The target is an antitoxin from the Enterobacter cloacae complex: MKSYITVHSCIIGSGNDFEIDYSSDCMHFEKRDKAIKHGLKNQGSDDFNVGVVDDGRLVSLDWMNEVVSSDPDELHKIELAIGLND

The starting binder is a nanobody (VHH) of 122 residues: EVQLQASGGGLVQAGGSLRLSCAASGSVYKIGTAAWYRQSPGKERELVAKSVGEYAEYADSVKGRFTISNDAAKNTVDLQMNSLKPEDTAVYYCNAFVRLRGSPPPLRENVWGQGTQVTVSS

The predicted pose of the binder on its target:
């Protein structure tokens, strides 16, 4: 069963020498547009992405309907950083 | 590099209308979240409106009177202000998260424009 979450990214550095701190309130939505509306209301100072969750696993991260990451290793690191299954 | 240029401010009578425009220039690939803020003397800067794609949120004080819109082809984010009140008098600032051409997909720049003065006379 798929769900959608907001994933905030705080970018540290620039160019090719950057790191990203990911965070999420891990609120799950049944529809993408509800996640986007939630992210807009709760954005704060960091930009947000949409995370797609399937069976408790983060399977993609996108921004403005463009994929930011679908690499399983990268997504697993993000999954742990945001505490998706805590 | 990316810059935001805010324009369209001015002096208007209460009940009138103004349209502010925020134009992004430079190596812009895509604008994501965009916002208009305002600051009146002696007060903190406050959010007026923010948008992402087709979705928008507004401060309660402007809801129903102001409309934020974006034009991806022109890389602009506009604020249509109707039924203006003296309380809307402020310097208006635009802000956007922008992805630069050729940047890695996760990178976005948080960019601010210079302010534009809106003065609403009673």
């Amino acid at each position: 069963m798929k769900s959608y979450i907001t994933v905030h990214s705080c970018i540290i550095g620039s160019g090719n020498d950057f790191e990203i701190d990911y965070s999420s309130d891990c609120m799950h939505f049944e529809k993408r547009d509800k996640a986007i509306k939630h992210g807009l209301k709760n954005q704060g100072s960091d930009d947000f992405n949409v995370g797609v969750v399937d069976d408790g696993r983060l399977v993609s991260l996108d921004w403005m309907n463009e994929v930011v990451s679908s690499d399983p290793d990268e997504l697993h690191k993000i999954e742990l950083a945001i505490g998706l299954n805590d | 590099e990316v810059q935001l240029q805010a324009s369209g401010g001015g002096l208007v009578q209460a009940g009138g209308s103004l349209r502010l425009s925020c134009a992004a220039s430079g190596s812009v690939y895509k604008i994501g979240t965009a916002a208009w803020y305002r600051q009146s003397p002696g007060k903190e800067r406050e959010l007026v409106a923010k948008s992402v794609g087709e979705y928008a949120e507004y401060a309660d004080s402007v809801k129903g009177r102001f409309t934020i819109s974006n034009d991806a082809a022109k890389n602009t984010v506009d604020l249509q202000m109707n039924s203006l009140k003296p309380e809307d008098t402020a310097v208006y600032y635009c802000n956007a998260f922008v992805r630069l051409r050729g940047s890695p997909p996760p990178l976005r720049e948080n960019v601010w424009g210079q302010g534009t003065q809106v003065t609403v006379s009673s």

Residues are numbered sequentially along each chain, not by an antibody scheme. The site spans a target helix carrying D33, I36, K37, L40 and K41, a loop running through Q43, D46 and D47, and strands that present I11, F18, W63 and E66. The binder's CDR2 lies against the helix, CDR1 reaches Q43, D47 and the stretch from W63 to E66, and CDR3 extends from D46 across to I11 and F18.

Every structure and binding effect here is a computer prediction, not a measurement. Each variant is built on and compared with the template, the best design up to that point. Mutations are always in the binder.

## Variant 1: Y55Q + F97L

Y55 in CDR2 lies along target D33, I36 and K37, while F97 in CDR3 rests against target D46 and D47. In this binder, Y55Q + F97L sharply reduces predicted binding.

Q55 no longer reaches K37, and L97 loses D46. Binder R99 also trades its salt bridge with target E66 for one with D47. Replacing both aromatic rings probably leaves the surface less well covered, though the pair cannot tell us which loss matters more.

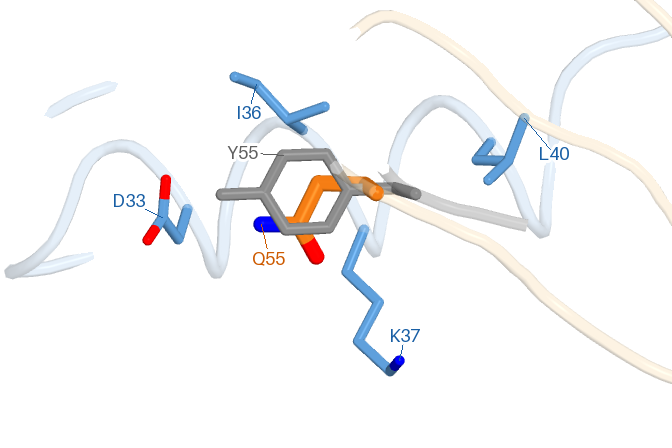
Y55Q beside target D33, I36, K37 and L40, with the old side chain gray, the new one orange and target residues blue. Throughout, dashed lines are the polar contacts of just the one model drawn; only those that persist from model to model count as bonds in the text.

## Variant 2: T33D

T33 in CDR1 hydrogen-bonds to target Q43 and D47. Checked in silico, T33D looks like a major downgrade.

The variant cannot be placed on the target with confidence. A likely reason is that it swaps a hydroxyl, which can donate a hydrogen bond to D47, for a carboxylate that repels it.

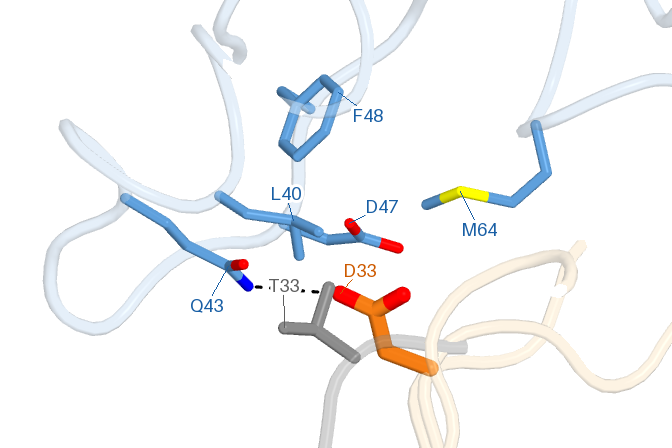
T33D with target L40, Q43, D47, F48 and M64.

## Variant 3: Y55D

Here the tyrosine covering target D33, I36 and K37 changes alone. With Y55D, the modelled interaction is undermined.

D55 touches only K37 and forms no salt bridge with it. Aspartate seems too short and polar to cover I36, and it brings negative charge near the target's D33.

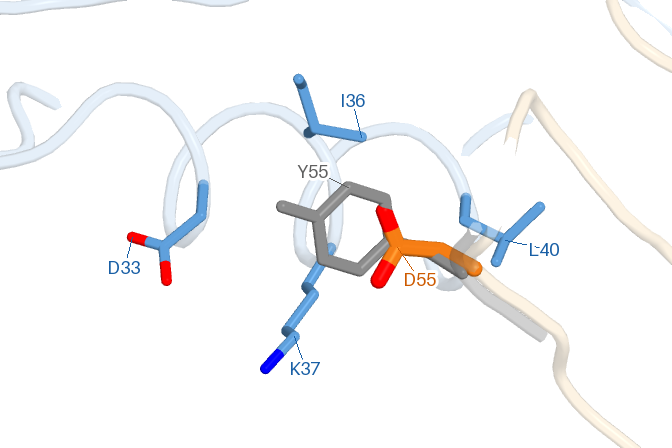
Y55D with target D33, I36, K37 and L40.

## Variant 4: T33S + S51I

T33 bonds to target Q43 and D47, whereas S51 in CDR2 only grazes target L40. When T33S + S51I is introduced into the template, predicted binding improves.

S33 keeps the hydrogen bond to Q43 but not to D47, I51 remains at the margin, and binder K50 gains a hydrogen bond to the backbone of target K41. These contacts do not clearly explain the gain, and neither mutation can be credited alone. Both are carried forward in the new template.

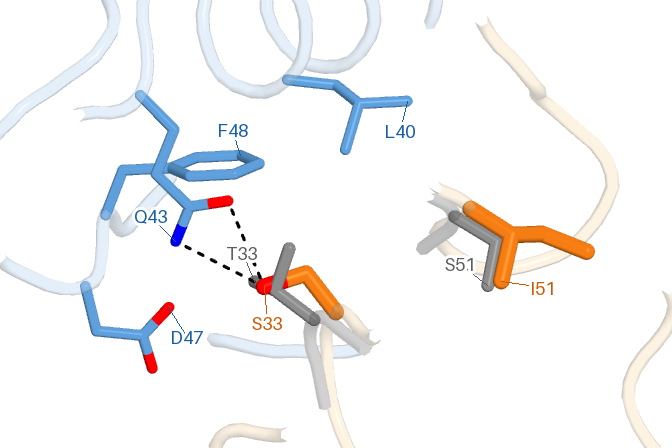
T33S + S51I with target L40, Q43, D47 and F48.

## Variant 5: G32V

G32 in CDR1 sits at the edge of contact with target W63 and M64. The binder carrying G32V is predicted to fall far short of the template.

No reliable binding mode emerges. Glycine fits tight spaces and permits unusual backbone angles, so a branched valine may crowd the target or distort the loop.

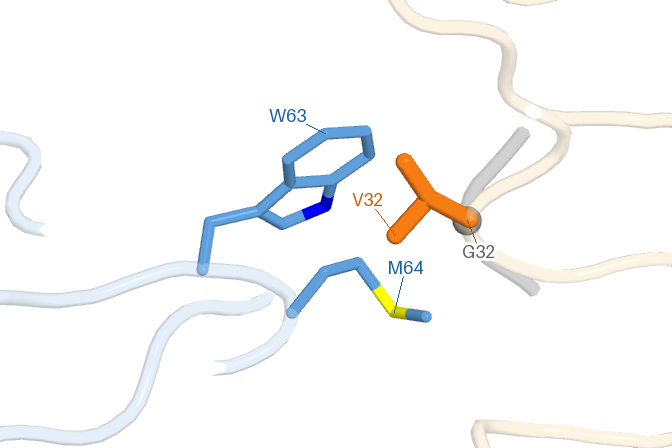
G32V laid onto the earlier design's pose, with target W63 and M64.

## Variant 6: S33R + F97M

S33 hydrogen-bonds to target Q43, and F97 lies against target D46 and D47. In this binder, S33R + F97M greatly reduces computed binding.

The model finds no convincing complex. Arginine might seem a good partner for the acidic loop, but it may be too long for a space that accommodates serine or threonine. Losing the ring at 97 could contribute too.

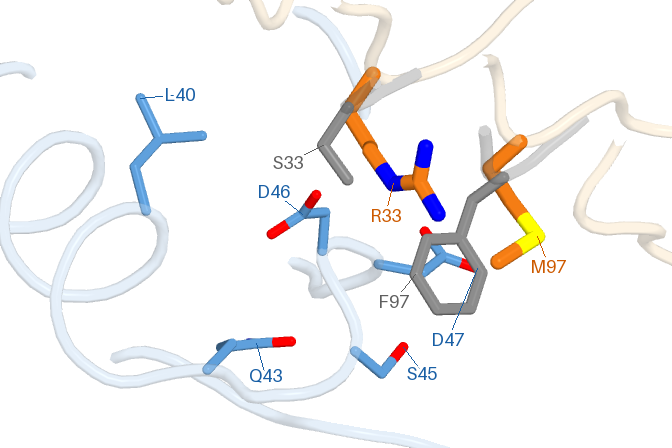
S33R + F97M with target L40, Q43, S45, D46 and D47.

## Variant 7: K50E + L107E

K50 in CDR2 leans on target L40 and hydrogen-bonds to the backbone of L40 and K41. L107 in CDR3 contacts target I11 and F18. In silico, K50E + L107E looks like a severe setback.

The binder's placement becomes uncertain, and either change could be responsible. Glutamate cannot donate hydrogen bonds to backbone carbonyls as lysine does, and at 107 it puts a charge against hydrophobic side chains.

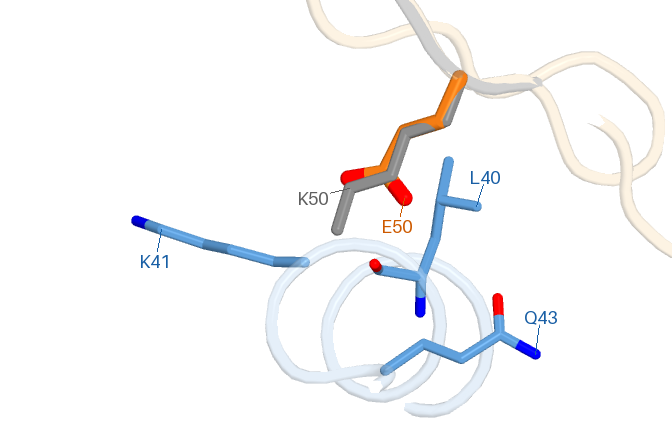
K50E laid onto the earlier design's pose, with target L40, K41 and Q43.

## Variant 8: Y55W + L107R

Y55 covers target D33, I36 and K37, and L107 meets target I11 and F18. Owing to Y55W + L107R, the predicted interaction is badly undermined.

There is no trustworthy pose to inspect. Tryptophan may be too broad for its place on the helix, or arginine's charge may be costly beside I11 and F18.

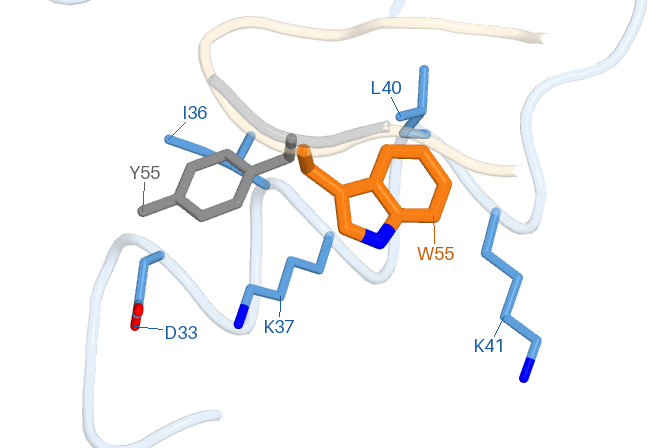
Y55W laid onto the earlier design's pose, with target D33, I36, K37, L40 and K41.

## Variant 9: G32W + R108F

G32 lies just beside target W63 and M64. R108 in CDR3 forms a salt bridge with target D47, hydrogen-bonds to N49 and rests against W63. When G32W + R108F enters the template, predicted binding declines steeply.

The complex cannot be modelled with confidence. Since valine at 32 is already disruptive, tryptophan there may be enough to explain this. Phenylalanine at 108 also cannot make arginine's polar contacts.

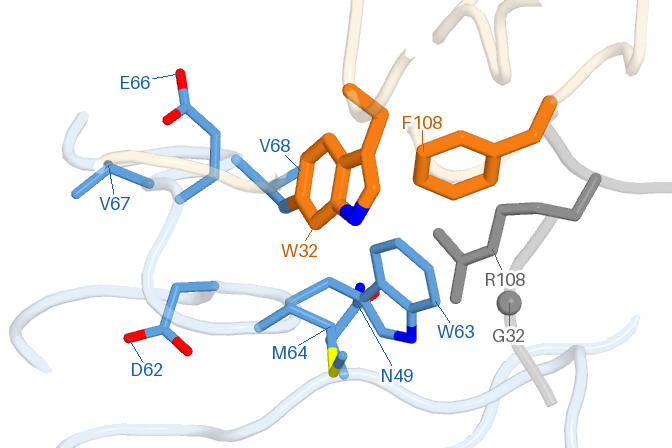
G32W + R108F with target N49, D62, W63, M64, E66, V67 and V68.

## Variant 10: A56K + R108K

A56 in CDR2 only brushes target L40, while R108 engages target D47, N49 and W63. The binder with A56K + R108K heavily underperforms the template in the prediction.

K108 keeps the salt bridge and the W63 contact but loses N49, and K56 finds no lasting partner. The pose shifts, and binder S33 moves from target Q43 to D46. Charge alone may not replace arginine's flat, multi-donor guanidinium group, although A56K could share the blame.

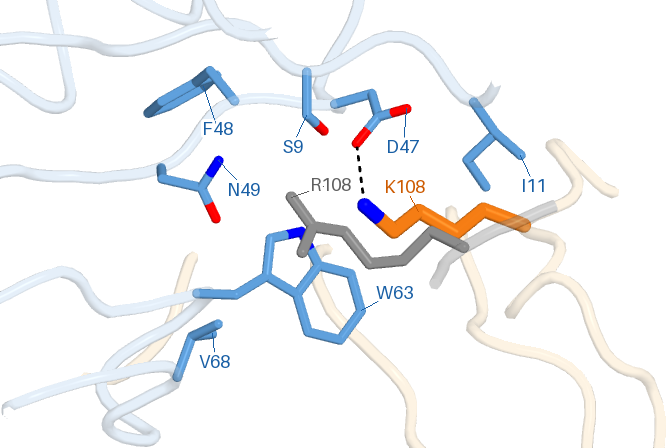
R108K with target S9, I11, D47, F48, N49, W63 and V68.

## Variant 11: Y29F

Y29 in CDR1 lies against target E66 and hydrogen-bonds to it. In this binder, Y29F lowers predicted binding.

The ring still touches E66, but the hydrogen bond is gone, as is the salt bridge from binder R99 to E66. Because only a hydroxyl is removed, this suggests that it helps organize the polar contacts around that glutamate.

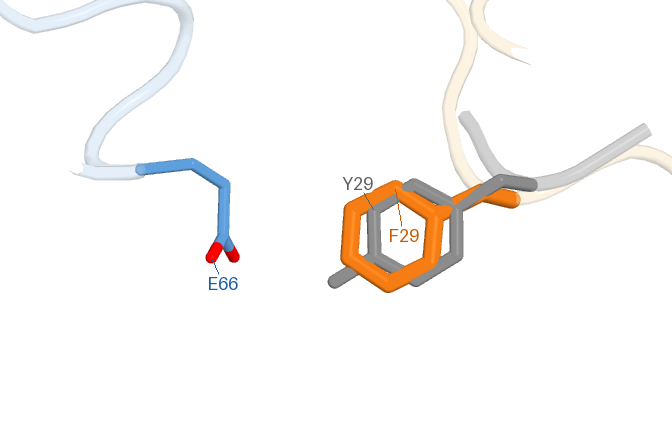
Y29F with target E66.

## Variant 12: E57R + N110I

E57 in CDR2 contacts target L40, and N110 in CDR3 skims target S45. Evaluated by computer, E57R + N110I looks like a large downgrade.

R57 touches L40 and K41, while I110 makes no consistent contact. Binder K50 loses its backbone bonds to target L40 and K41 and turns to Q43. A new positive charge near these lysines may unsettle the helix contact, though N110I is not ruled out.

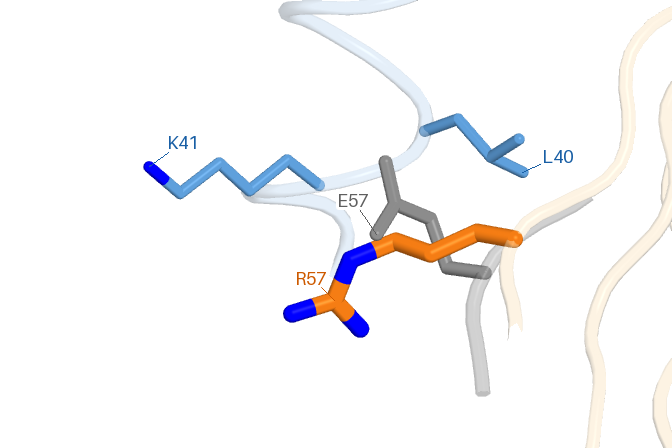
E57R with target L40 and K41.

## Variant 13: Y55F

Y55 runs along target D33, I36 and K37, with no hydrogen bond assigned to its hydroxyl. With Y55F, the computed interaction is weakened.

F55 retains the same neighbors, so the local contacts do not explain the loss. Elsewhere, binder K50 loses its bond to target K41 and binder P104 leaves target F18, hinting that the hydroxyl influences how the binder sits.

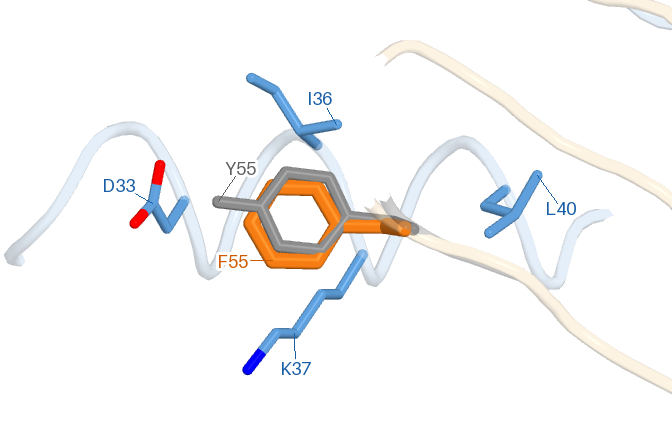
Y55F with target D33, I36, K37 and L40.

## Variant 14: E57Q + F97K

E57 touches target L40, and F97 lies over target D46 and D47. When the template takes on E57Q + F97K, predicted binding drops sharply.

No dependable pose results. As in variant 6, offering the acidic loop a positive charge brings no benefit. The flat ring at 97 may matter more, but the loss of charge at 57 is an alternative explanation.

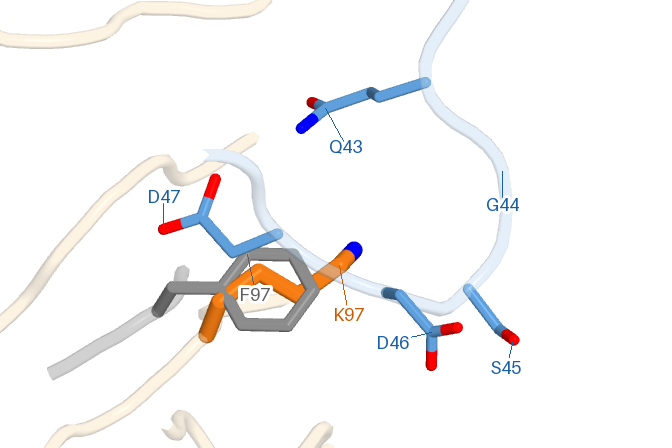
F97K with target Q43, G44, S45, D46 and D47.

## Variant 15: V52Y

V52 in CDR2 contacts target L40 and M64. The binder bearing V52Y is expected to bind less well than the template.

Y52 reaches further, adding I36, F48 and W63 and hydrogen-bonding to the backbone of F48 and M64, while binder K50 loses its bond to target K41. The contacts alone do not account for the decline. Fitting the large ring may cost more in strain than it returns.

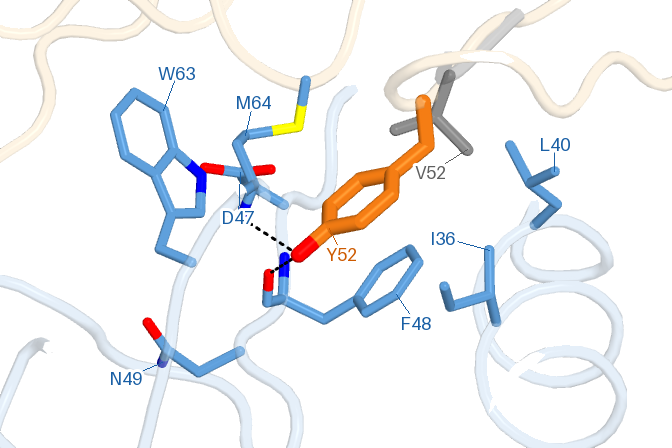
V52Y with target I36, L40, D47, F48, N49, W63 and M64.

## Variant 16: Y55Q

The tyrosine against target D33, I36 and K37 again becomes glutamine, now without F97L. In this binder, Y55Q reduces predicted binding.

Q55 holds on to I36 only, suggesting that a flexible amide covers the helix poorly. The drop is milder than in variant 1, which hints at a cost from F97L, although the templates differ.

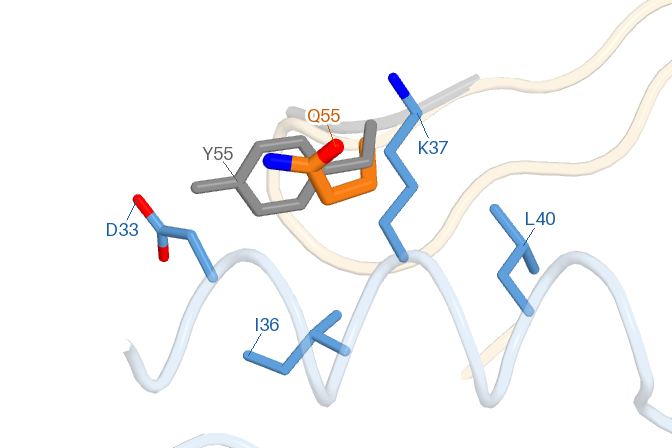
Y55Q with target D33, I36, K37 and L40.

## Variant 17: L107Y

L107 sits against the hydrophobic target residues I11 and F18. Checked in silico, L107Y looks like an upgrade.

Y107 keeps those contacts, extends to target S14 and hydrogen-bonds to the backbone of G15. Binder S33 also gains a bond to target D47. Tyrosine seems to suit a hydrophobic patch with a polar rim, as its ring covers the patch and its hydroxyl can reach the loop beyond. L107Y joins the template.

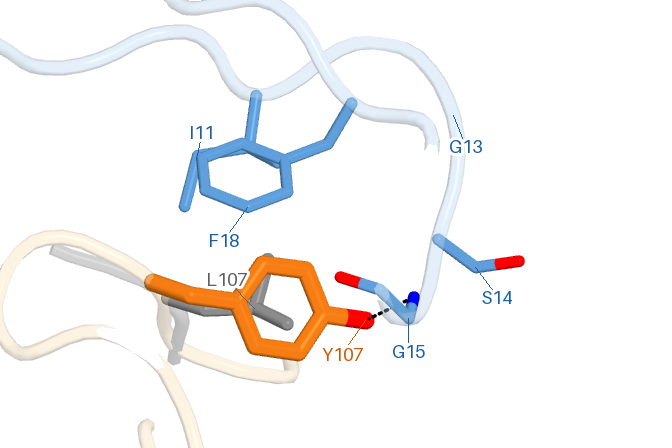
L107Y with target I11, G13, S14, G15 and F18.

## Variant 18: K30V + F97Y

K30 in CDR1 lies along target W63 and M64 and forms a salt bridge with E66. F97 contacts target D46 and D47. Because of K30V + F97Y, the modelled interaction is greatly weakened.

V30 touches only W63. Y97 gains a hydrogen bond to the backbone of target S45 but loses D46. Giving up lysine's reach and salt bridge is a plausible cause, though the mutations are not separated.

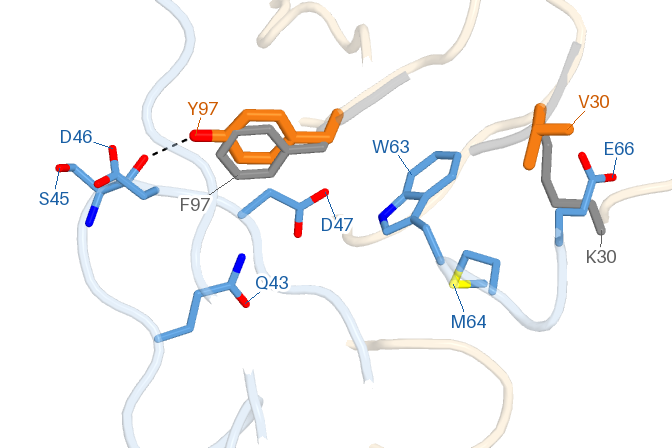
K30V + F97Y with target Q43, S45, D46, D47, W63, M64 and E66.

## Variant 19: Y107V

Y107 contacts target I11, S14 and F18 and bonds to the G15 backbone. When Y107V is introduced, predicted binding declines steeply.

V107 still touches I11 and F18 but cannot reach S14 or G15, and binder S33 loses its bond to target D47. Hydrophobicity alone appears insufficient here, and reach into the loop probably matters.

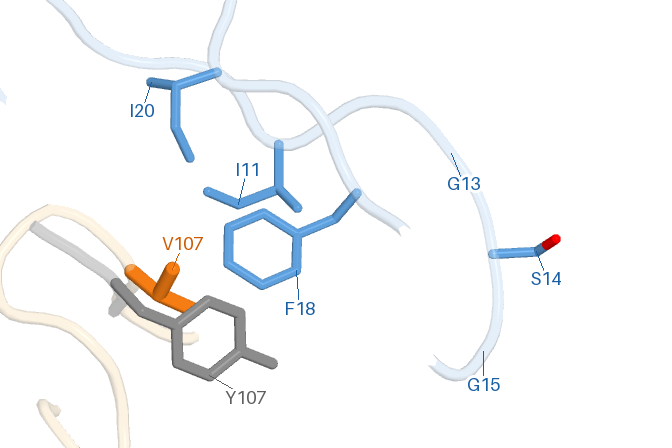
Y107V with target I11, G13, S14, G15, F18 and I20.

## What this target wants

The best design is variant 17, which carries T33S + S51I + L107Y. Its interface is modelled with confidence, and it is predicted to bind far better than the starting nanobody.

Its sequence is: EVQLQASGGGLVQAGGSLRLSCAASGSVYKIGSAAWYRQSPGKERELVAKIVGEYAEYADSVKGRFTISNDAAKNTVDLQMNSLKPEDTAVYYCNAFVRLRGSPPPYRENVWGQGTQVTVSS

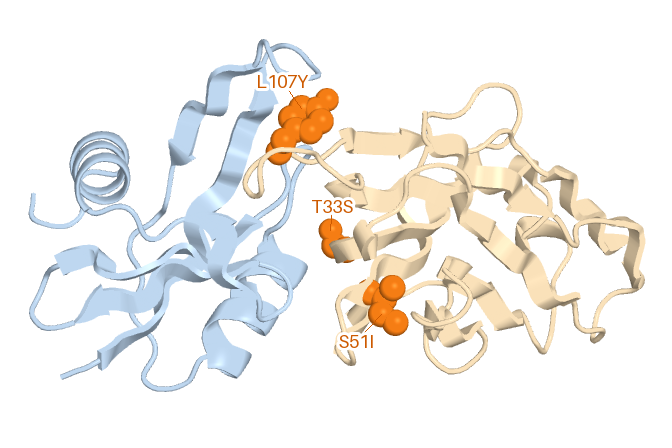
The final complex, with the target pale blue, the binder pale orange and side chains that differ from the start as orange spheres.

The predictions favor tyrosine at three binder positions: 107, to cover target I11 and F18 and reach G15; 29, to hydrogen-bond to target E66; and 55, to lie along the helix. They also favor small residues nearer the center: glycine at 32, valine over tyrosine at 52, and a small hydroxyl at 33 facing target Q43 and D47, with serine favored in combination with I51.

The best model also uses binder K30 and R99 to pair with target E66, R108 to engage D47, N49 and W63, K50 and E57 against the helix, and F97 over the acidic loop. Keeping these is prudent, but R99 is never mutated and the others change only in pairs.

The predictions disfavor bulk at 32, acid at 33 or 55, and a short side chain at 107. Paired mutations that put a charge at 107 or reverse one near the helix also fare poorly. Neither a nearby opposite charge nor a wider set of contacts is enough to expect tighter binding, since the side chain must also fit the space.